The starting design is a 94-residue minibinder that lies against its target, a DUF1493 domain-containing protein from Burkholderiaceae, using its second and third helices.

Target sequence: MDKLWPEVEAFVRKEAGVSARKLITPLTSLEDDLDITGDDAGEFMVRFFEHFRIEVGDYDFNRYFLTEGSGVALLFTMFSKKRRESLKRVPLTVGMLVNAVRLKRWDSSQIELLHDT

Starting binder sequence: GYKNSPEENEAMAVYLARFDRLLDLLYEKKMAYLYELLERGEDPDDVNAEIIRYRRAYRRARKLFSILKEAYKNGEISYEQALAFMFYIRKLLQ

Modelled complex:
């Protein structure tokens, strides 16, 4: 655990553009706290799986992130907090990223269960 | 759908063109400032983090602006909604 955290934290800070002064914890949410959503989340996760050599497993983008459309609905989703909250998915946290690195594959039930501890 | 008046459409065309230039200006000024900080040796890890964050915000603003222009053209949003969305898109680059 201790060796994995610094590597994952450094990856997140670099890829998400997070100041060294901002606290990142296992509960930090990629979408809610780091504003990584839509197409940005897709690119982030591809780089994450490649960097740490993680098998994709049962990873399902739509379980964690809102899919960006190309129509007017995206305007209302991005600028209405009430609408974003009504469409909220399972949070993907930095702790879950550490779990995926440890397991070397995305197994959503294990990743999400270990996150709660 | 919305049936925007010819007067609204003429005004909107001006606002859209001005907003397009504003997004470029905001991005260029922000990047010039951040690269100046890097040149002076200002905390490079934090400056690079802000460069990454701002580029992401700019890409998102540009995608939303593109959608806004098409939505107005197609009558999917009103004149007033288009003005409001441009205001909110600008705030992404604050």
């Amino acid at each position: 655990m201790d060796k994995l955290w610094p590597e994952v934290e450094a990856f997140v800070r670099k890829e998400a553009g997070v100041s060294a002064r901002k606290l990142i914890t296992p509960l930090t949410s990629l979408e809610d706290d780091l504003d990584i959503t839509g197409d940005d989340a897709g690119e982030f996760m591809v780089r994450f799986f490649e960097h740490f050599r993680i098998e994709v497993g049962d990873y399902d983008f739509n379980r964690y992130f809102l899919t960006e459309g190309s129509g007017v609905a995206l305007l209302f989703t991005m600028f209405s907090k009430k609408r974003r909250e009504s469409l909220k998915r399972v949070p993907l946290t930095v702790g879950m990223l550490v779990n995926a690195v440890r397991l070397k594959r995305w197994d959503s039930s294990q990743i999400e269960l270990l996150h709660d501890t | 759908g919305y049936k925007n008046s010819p007067e609204e459409n003429e005004a909107m065309a001006v606002y859209l063109a001005r907003f397009d230039r504003l997004l470029d200006l905001l991005y260029e000024k922000k990047m010039a400032y951040l690269y100046e900080l890097l040149e002076r040796g200002e905390d490079p890890d934090d400056v690079n983090a802000e460069i990454i964050r701002y580029r992401r915000a700019y890409r998102r603003a540009r995608k939303l602006f593109s959608i806004l222009k098409e939505a107005y053209k197609n009558g999917e949003i009103s004149y007033e909604q288009a003005l409001a969305f441009m205001f909110y898109i600008r705030k992404l680059l604050q």

The binder's second helix begins beside the target's Gly17 to Arg21 loop, crosses an acidic patch formed by Asp35, Asp39, Asp40 and Glu68, and ends on a hydrophobic surface running from Val72 to Phe79. A short loop and the third helix cover more of that surface.

The structures and binding effects here are a prediction model's presumably reasonable guesses, and none has been measured. Each step makes substitutions in the binder and compares the result with the parent sequence, the best design up to that point.

## Step 1: Arg59, Lys63 and Leu68

What do Arg59Gln, Lys63Ser and Leu68Lys do together? Arg59 forms a salt bridge with target Asp40, Lys63 pairs with target Asp39 and Glu68, and Leu68 touches target Leu75.

The variant is predicted to bind far worse, and the model cannot place it reliably. Removing positive charge from the acidic patch while adding it beside a hydrophobic surface could hurt in both places.

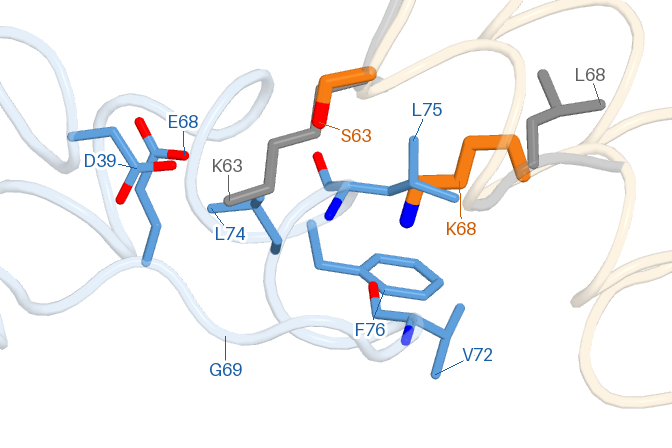
Lys63Ser and Leu68Lys, laid onto the parent's pose near target Asp39, Glu68 and Leu75, with old side chains gray, new ones orange and target residues blue. Here and below, any dashes link polar atoms that lie close in one sampled model; the description keeps to bonds found in a majority of the models.

## Step 2: Ile77

How does Ile77Leu fare? This isoleucine sits in the loop after the binder's second helix, against target Phe76.

Predicted binding is better, and the variant becomes the parent sequence. Leu77 keeps Phe76 and also reaches target Val72, although binder Leu68 loses touch with target Leu75. Leucine branches farther from the backbone, which may help it span the two side chains.

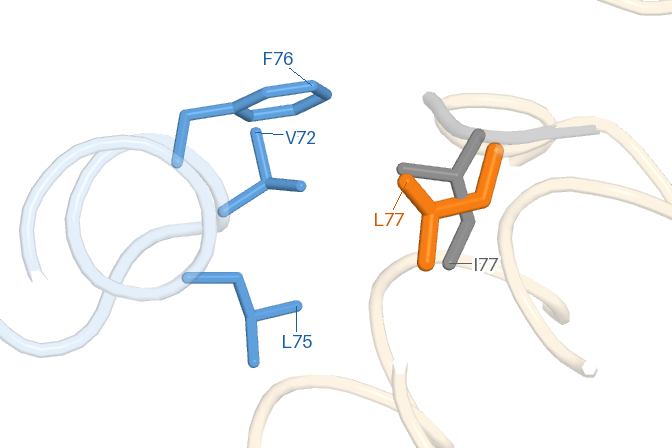
Ile77Leu beside target Val72, Leu75 and Phe76.

## Step 3: Lys63, Leu64 and Glu76

What follows from Lys63His, Leu64Lys and Glu76Lys? Lys63 pairs with target Asp39 and Glu68, Leu64 nestles among target Leu74, Leu75, Met78 and Phe79, and Glu76 rests on target Val72.

This combination is predicted to bind far worse, with no dependable docking position. Burying a lysine among hydrophobic residues is probably costly, and a mostly neutral histidine would replace salt bridges poorly, but the effects cannot be separated.

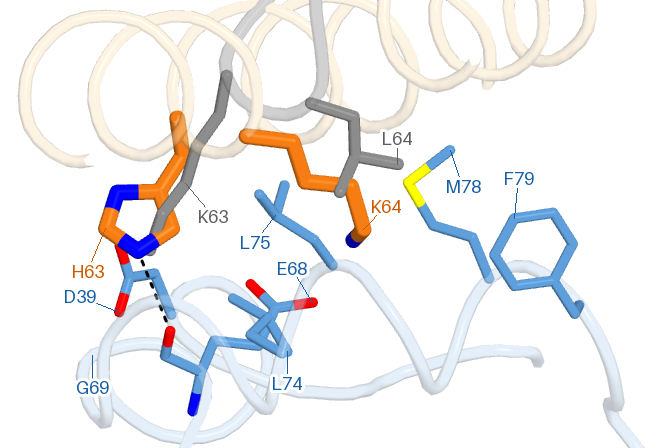
Leu64Lys and Lys63His with target Asp39, Glu68, Leu74, Leu75, Met78 and Phe79.

## Step 4: Ala49, Arg56 and Leu64

How do Ala49Ser, Arg56Phe and Leu64Tyr affect the interface? Ala49 lies against target Gly17 and Val18, Arg56 hydrogen bonds to the backbone of target Ala16 and Leu34, and Leu64 sits in the hydrophobic cluster.

The model expects worse binding. Tyr64 keeps the leucine's partners and Ser49 gains a hydrogen bond to the backbone of target Ser19, but Phe56 cannot make the arginine's hydrogen bonds. That loss may contribute, even though binder Arg53 takes them over.

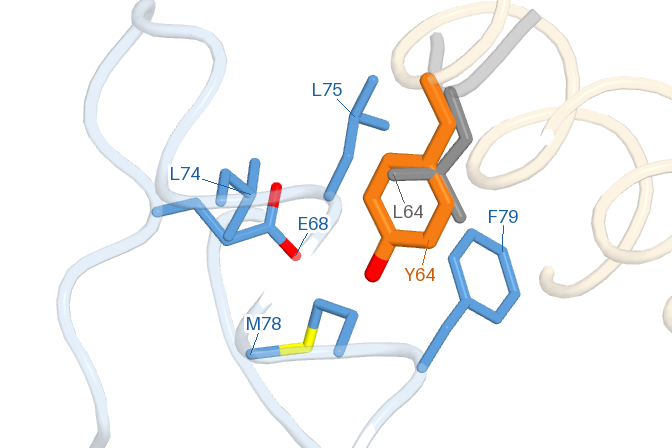
Leu64Tyr among target Leu74, Leu75, Met78 and Phe79.

## Step 5: Ala49

What about Ala49Leu alone? The alanine's methyl group meets target Gly17 and Val18.

Binding is predicted to be far worse, and no convincing complex emerges. The helix probably passes too close to the target loop here to leave room for leucine.

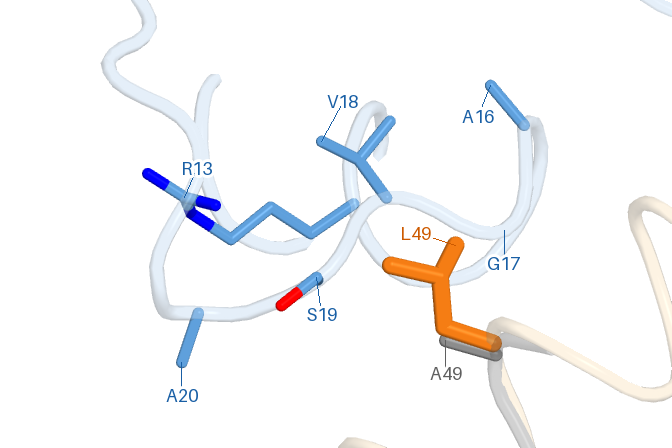
Ala49Leu, laid onto the parent's pose beside target Gly17, Val18 and Ser19.

## Step 6: Leu92

What does Leu92Met do? Leu92, near the end of the binder's third helix, touches target Phe79.

The variant is predicted to bind better and takes over as parent. Met92 has the same partner, and its flexible, sulfur-containing chain may fit the ring more closely, though the contacts alone do not explain the gain. Farther away, binder Asp45 replaces Asp46 in hydrogen bonding to the backbone of target Ala20.

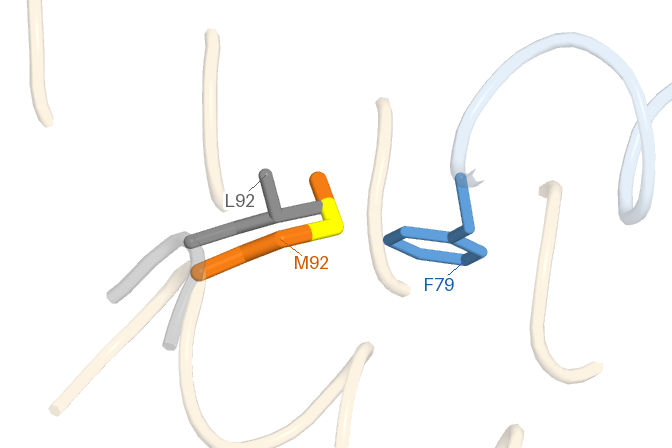
Leu92Met next to target Phe79.

## Step 7: Phe85

How does the third helix respond to Phe85Leu? The binder's ring touches target Leu75, Phe76 and Phe79.

The prediction is for far worse binding. Leu85 retains Leu75 and Phe79 but falls short of Phe76, and binder Glu76 loses target Val72. Being hydrophobic is apparently not enough here, where a broad aromatic ring can span the patch.

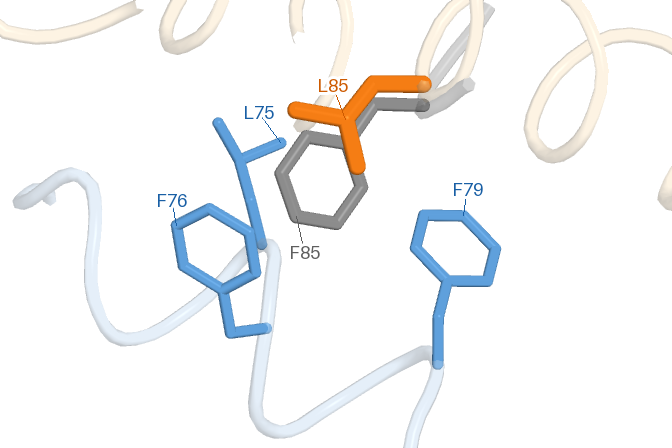
Phe85Leu facing target Leu75, Phe76 and Phe79.

## Step 8: Asp46

Does Asp46Glu make a difference? Asp46 hydrogen bonds to target Ser19 and forms a salt bridge with target Arg21.

Predicted binding is about the same, so the parent stays. Glu46 keeps both interactions and gains a hydrogen bond to the backbone of target Ala20, while binder Asp45 loses its own. The exchange probably evens out.

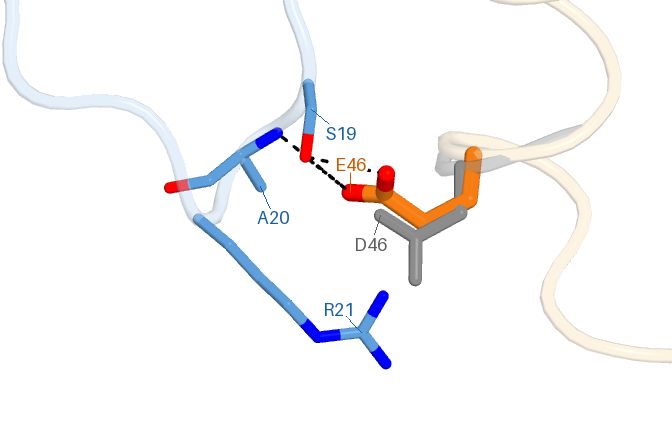
Asp46Glu beside target Ser19, Ala20 and Arg21.

## Step 9: Ile52

What comes of Ile52Phe? Ile52 lies over target Gly17.

This design is predicted to bind far worse. The ring adds contacts with target Glu15 and Ala16, but binder Ala49 and Arg53 lose their packing against the target loop. The extra bulk seems to prop the helix away, so touching more residues need not mean a better fit.

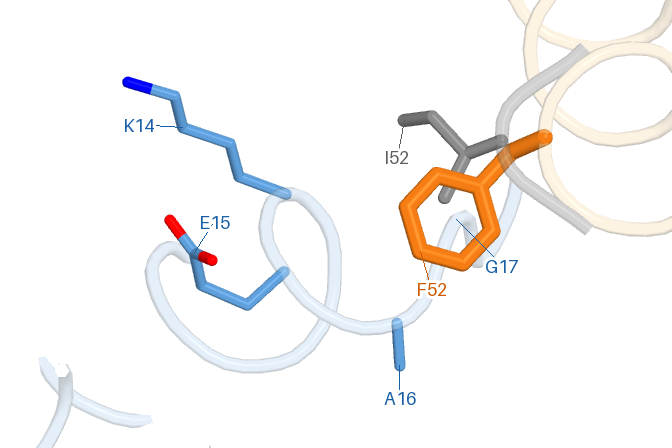
Ile52Phe against target Glu15, Ala16 and Gly17.

## Step 10: Lys63

What is the effect of Lys63Trp? Besides its salt bridges with target Asp39 and Glu68, Lys63 hydrogen bonds to the backbone of target Gly69 and touches target Leu74.

Far worse binding is predicted. Trp63 leans on target Gly38 and Leu74 but makes none of those polar interactions. A neutral ring is probably a poor substitute for a positive charge between acidic side chains.

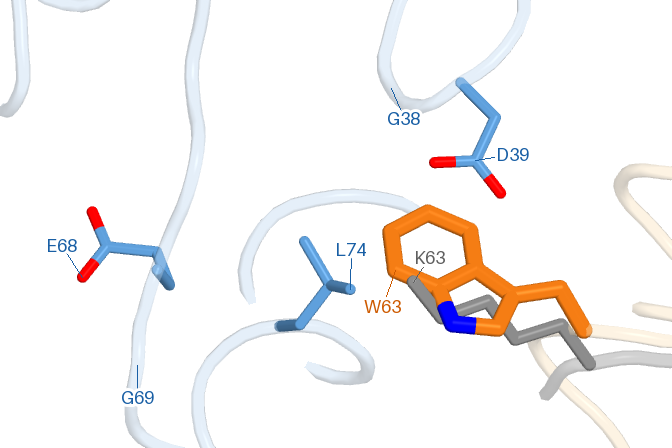
Lys63Trp near target Gly38, Asp39, Glu68 and Leu74.

## Step 11: Ala49, Lys63 and Gln81

How do Ala49Ser, Lys63Arg and Gln81Arg behave as a set? Ala49 meets target Gly17, Val18 and Ser19, Lys63 bridges target Asp39 and Glu68, and Gln81 only grazes target Phe76.

Together they are predicted to bind far worse. Arg63 keeps the salt bridges and Arg81 settles against Phe76, but Ser49 loses Val18, Arg63 loses target Gly69 and Leu74, and binder Ile67 slips off target Ser70 and Leu74. Charge at 63 may be insufficient without the right shape, although no substitution can be singled out.

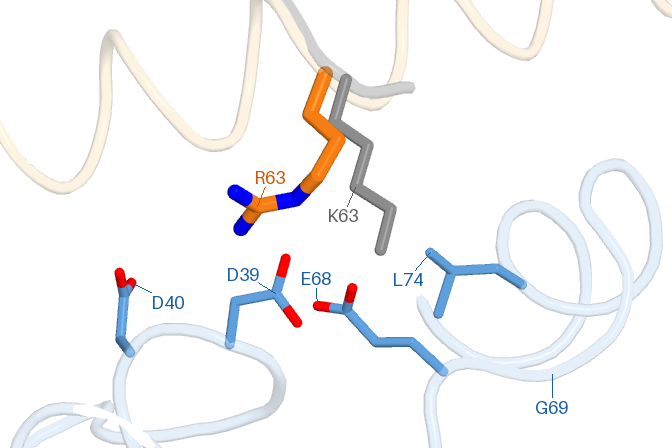
Lys63Arg with target Asp39, Glu68, Gly69 and Leu74.

## Step 12: Arg60

Where does Arg60Leu lead? Arg60 forms salt bridges with target Asp35 and Asp40 and hydrogen bonds to the Asp35 backbone.

The variant is predicted to bind far worse, and its placement becomes uncertain. Leucine offers neither charge nor side-chain hydrogen bonds, so it likely removes an anchor in the acidic patch.

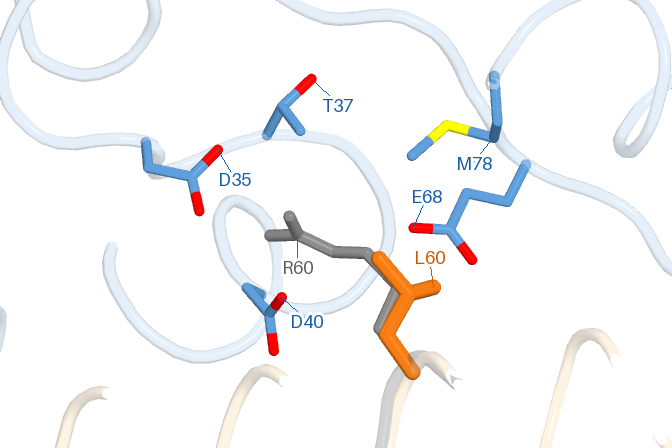
Arg60Leu, laid onto the parent's pose near target Asp35 and Asp40.

## Step 13: Asp46, Ile52 and Tyr88

What happens with Asp46Glu, Ile52Val and Tyr88Lys? Asp46 engages target Ser19 and Arg21, Ile52 covers target Gly17, and Tyr88 touches target Phe79.

The trio is predicted to bind better, and all three pass into the parent sequence. Glu46 hydrogen bonds to Ser19 and the backbone of target Ala20, without the Arg21 salt bridge. Val52 touches target Ala16 as well as Gly17, Lys88 stays on Phe79, and binder Arg56 gains a salt bridge with target Asp35.

Asp46Glu alone changed little, which suggests the other substitutions or the combination matter. Valine may let the helix sit closer, and lysine may suit a generally acidic target.

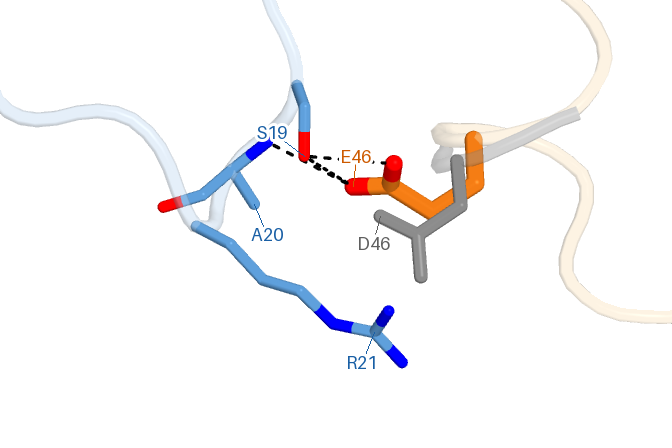
Asp46Glu with target Ser19, Ala20 and Arg21.

## Step 14: Glu46, Arg53 and Lys88

What do Glu46Ser, Arg53Leu and Lys88Glu bring? Glu46 hydrogen bonds to target Ser19 and Ala20, Arg53 to the backbone of target Gly17, and Lys88 rests on target Phe79.

Modelled binding is far worse, with no trustworthy arrangement of the two proteins. Serine may be too short, leucine cannot make the arginine's hydrogen bond, and glutamate reverses a charge. Any of these could contribute.

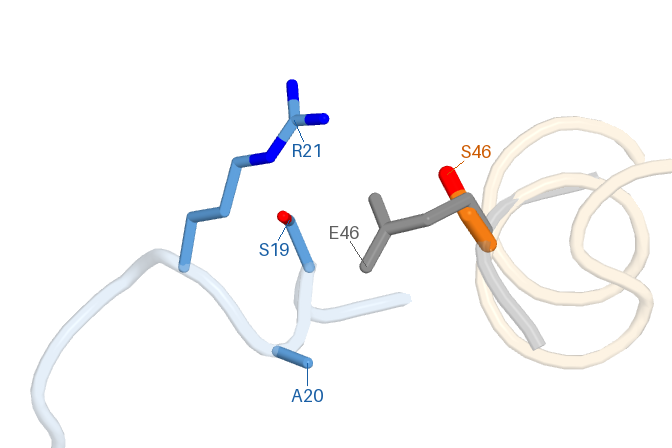
Glu46Ser, laid onto the parent's pose beside target Ser19, Ala20 and Arg21.

## Step 15: Ala71

How does Ala71Asp turn out? Ala71, late in the binder's second helix, touches target Val72.

It is predicted to bind far worse. Asp71 gains a hydrogen bond to the Val72 backbone, but binder Arg56 loses its bonds to target Asp35, and binder Lys63 its bond to target Gly69. A larger, charged group at this hydrophobic edge probably shifts the helix.

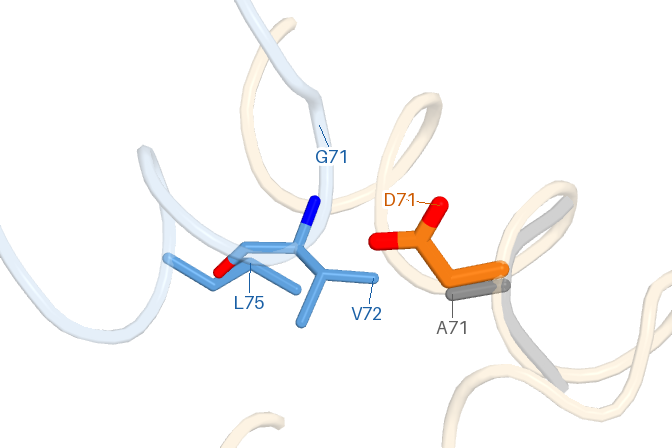
Ala71Asp near target Gly71, Val72 and Leu75.

## Step 16: Glu46

What does Glu46Lys change? The glutamate hydrogen bonds to target Ser19 and the backbone of target Ala20.

The model predicts far worse binding. Lys46 only brushes Ser19, and binder Asp45 takes over the Ala20 bond. Lysine cannot accept hydrogen bonds as aspartate and glutamate do, and nearby target Arg21 may repel it.

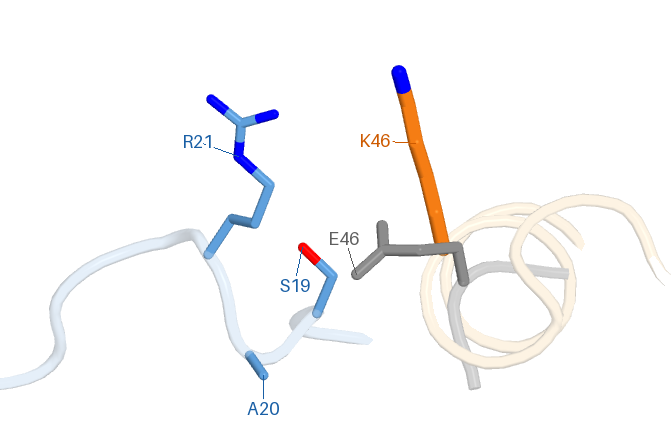
Glu46Lys facing target Ser19, Ala20 and Arg21.

## Step 17: Ala71

And what of Ala71Leu? The parent's alanine contacts only target Val72.

This variant is predicted to bind worse, though less severely than the aspartate version. Leu71 also reaches target Gly71 and Leu75, but binder Ile67 loses target Ser70 and Leu75, and binder Lys63 again loses its bond to target Gly69. Both results suggest that space here is limited.

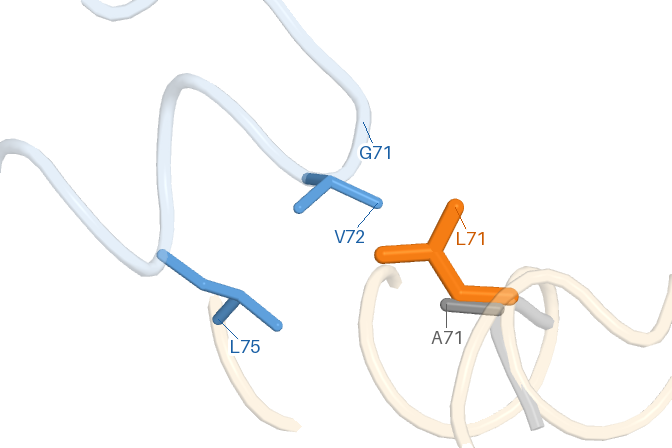
Ala71Leu against target Gly71, Val72 and Leu75.

## Step 18: Arg56

What results from Arg56Leu? Arg56 hydrogen bonds to the backbone of target Ala16, Leu34 and Asp35, and forms a salt bridge with Asp35.

Predicted binding is far worse, and the model finds no reliable fit. Arginine's tip can donate hydrogen bonds in several directions, probably tying these two target segments to the binder in a way that neither leucine nor the earlier phenylalanine can.

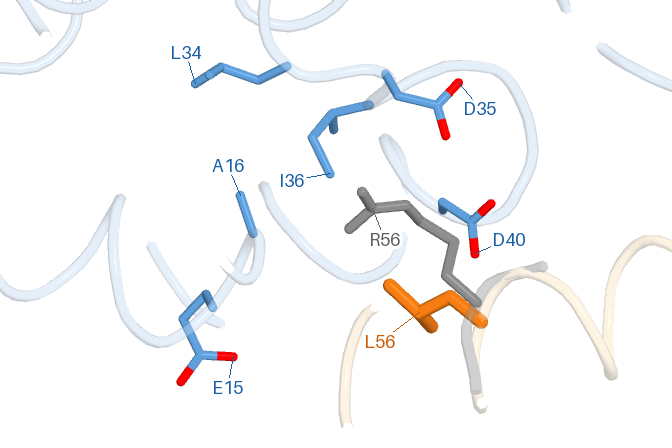
Arg56Leu, laid onto the parent's pose near target Ala16, Leu34, Asp35 and Asp40.

## Step 19: Arg53, Ile67 and Met92

How do Arg53Leu, Ile67Ser and Met92Gly play out? Arg53 hydrogen bonds to target Gly17, Ile67 lies on target Ser70, Leu74 and Leu75, and Met92 touches target Phe79.

The design is predicted to bind far worse. Leu53 scarcely reaches target Ala16 and Gly17, Ser67 touches only target Gly71, and Gly92 makes no lasting contact. Binder Arg56 also loses target Asp35. The losses are spread along the interface and likely add up.

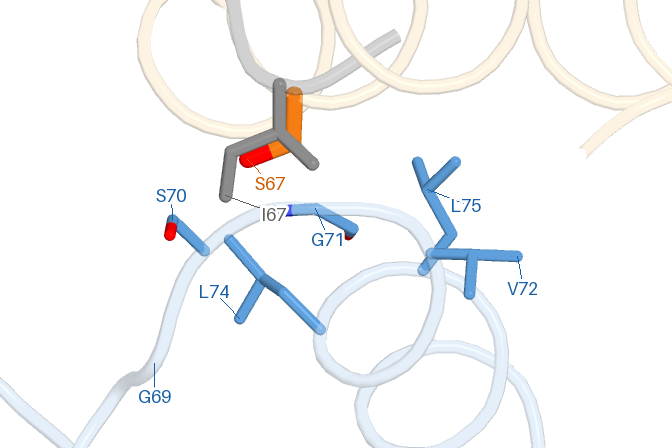
Ile67Ser near target Ser70, Gly71, Leu74 and Leu75.

## What this target wants

The best design overall comes from step 13 and carries Asp46Glu, Ile52Val, Ile77Leu, Tyr88Lys and Leu92Met. It is predicted to bind far better than the starting design, with a confidently modelled interface.

Final binder sequence: GYKNSPEENEAMAVYLARFDRLLDLLYEKKMAYLYELLERGEDPDEVNAEIVRYRRAYRRARKLFSILKEAYKNGELSYEQALAFMFKIRKMLQ

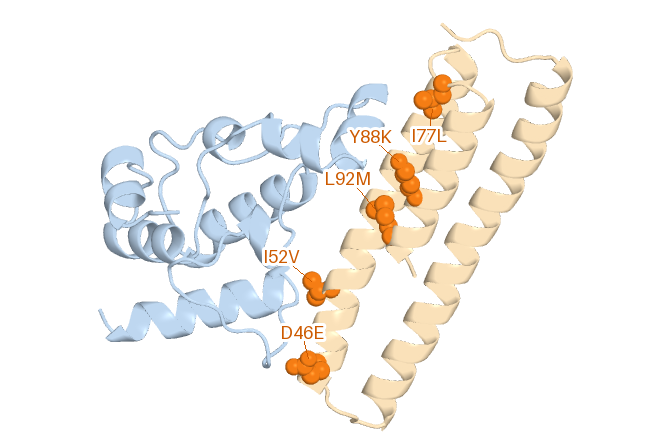
The final complex, with the target pale blue, the binder pale orange and side chains that differ from the start shown as orange spheres.

Along the target's Gly17 to Arg21 loop, the predictions favor an acidic residue at binder position 46 and compact side chains at 49 and 52, with Arg53 bonding to the loop's backbone. Across the acidic patch they favor long, positive hydrogen-bond donors: Arg56, Arg60 and Lys63, each costly to replace with a hydrophobic residue. Binder Arg59 adds a salt bridge with target Glu43.

On the target's hydrophobic surface, the predictions favor an aromatic ring at binder position 85, leucine at 77, methionine at 92 and a small alanine at 71. Leu64, Ile67, Lys88 and Ile89 complete the binder's cover, though none was tested alone. The changes to avoid are a positive charge at 46, extra bulk at 49, 52 or 71, an acid at 71, a smaller side chain at 85, and loss of the basic residues facing the acidic patch.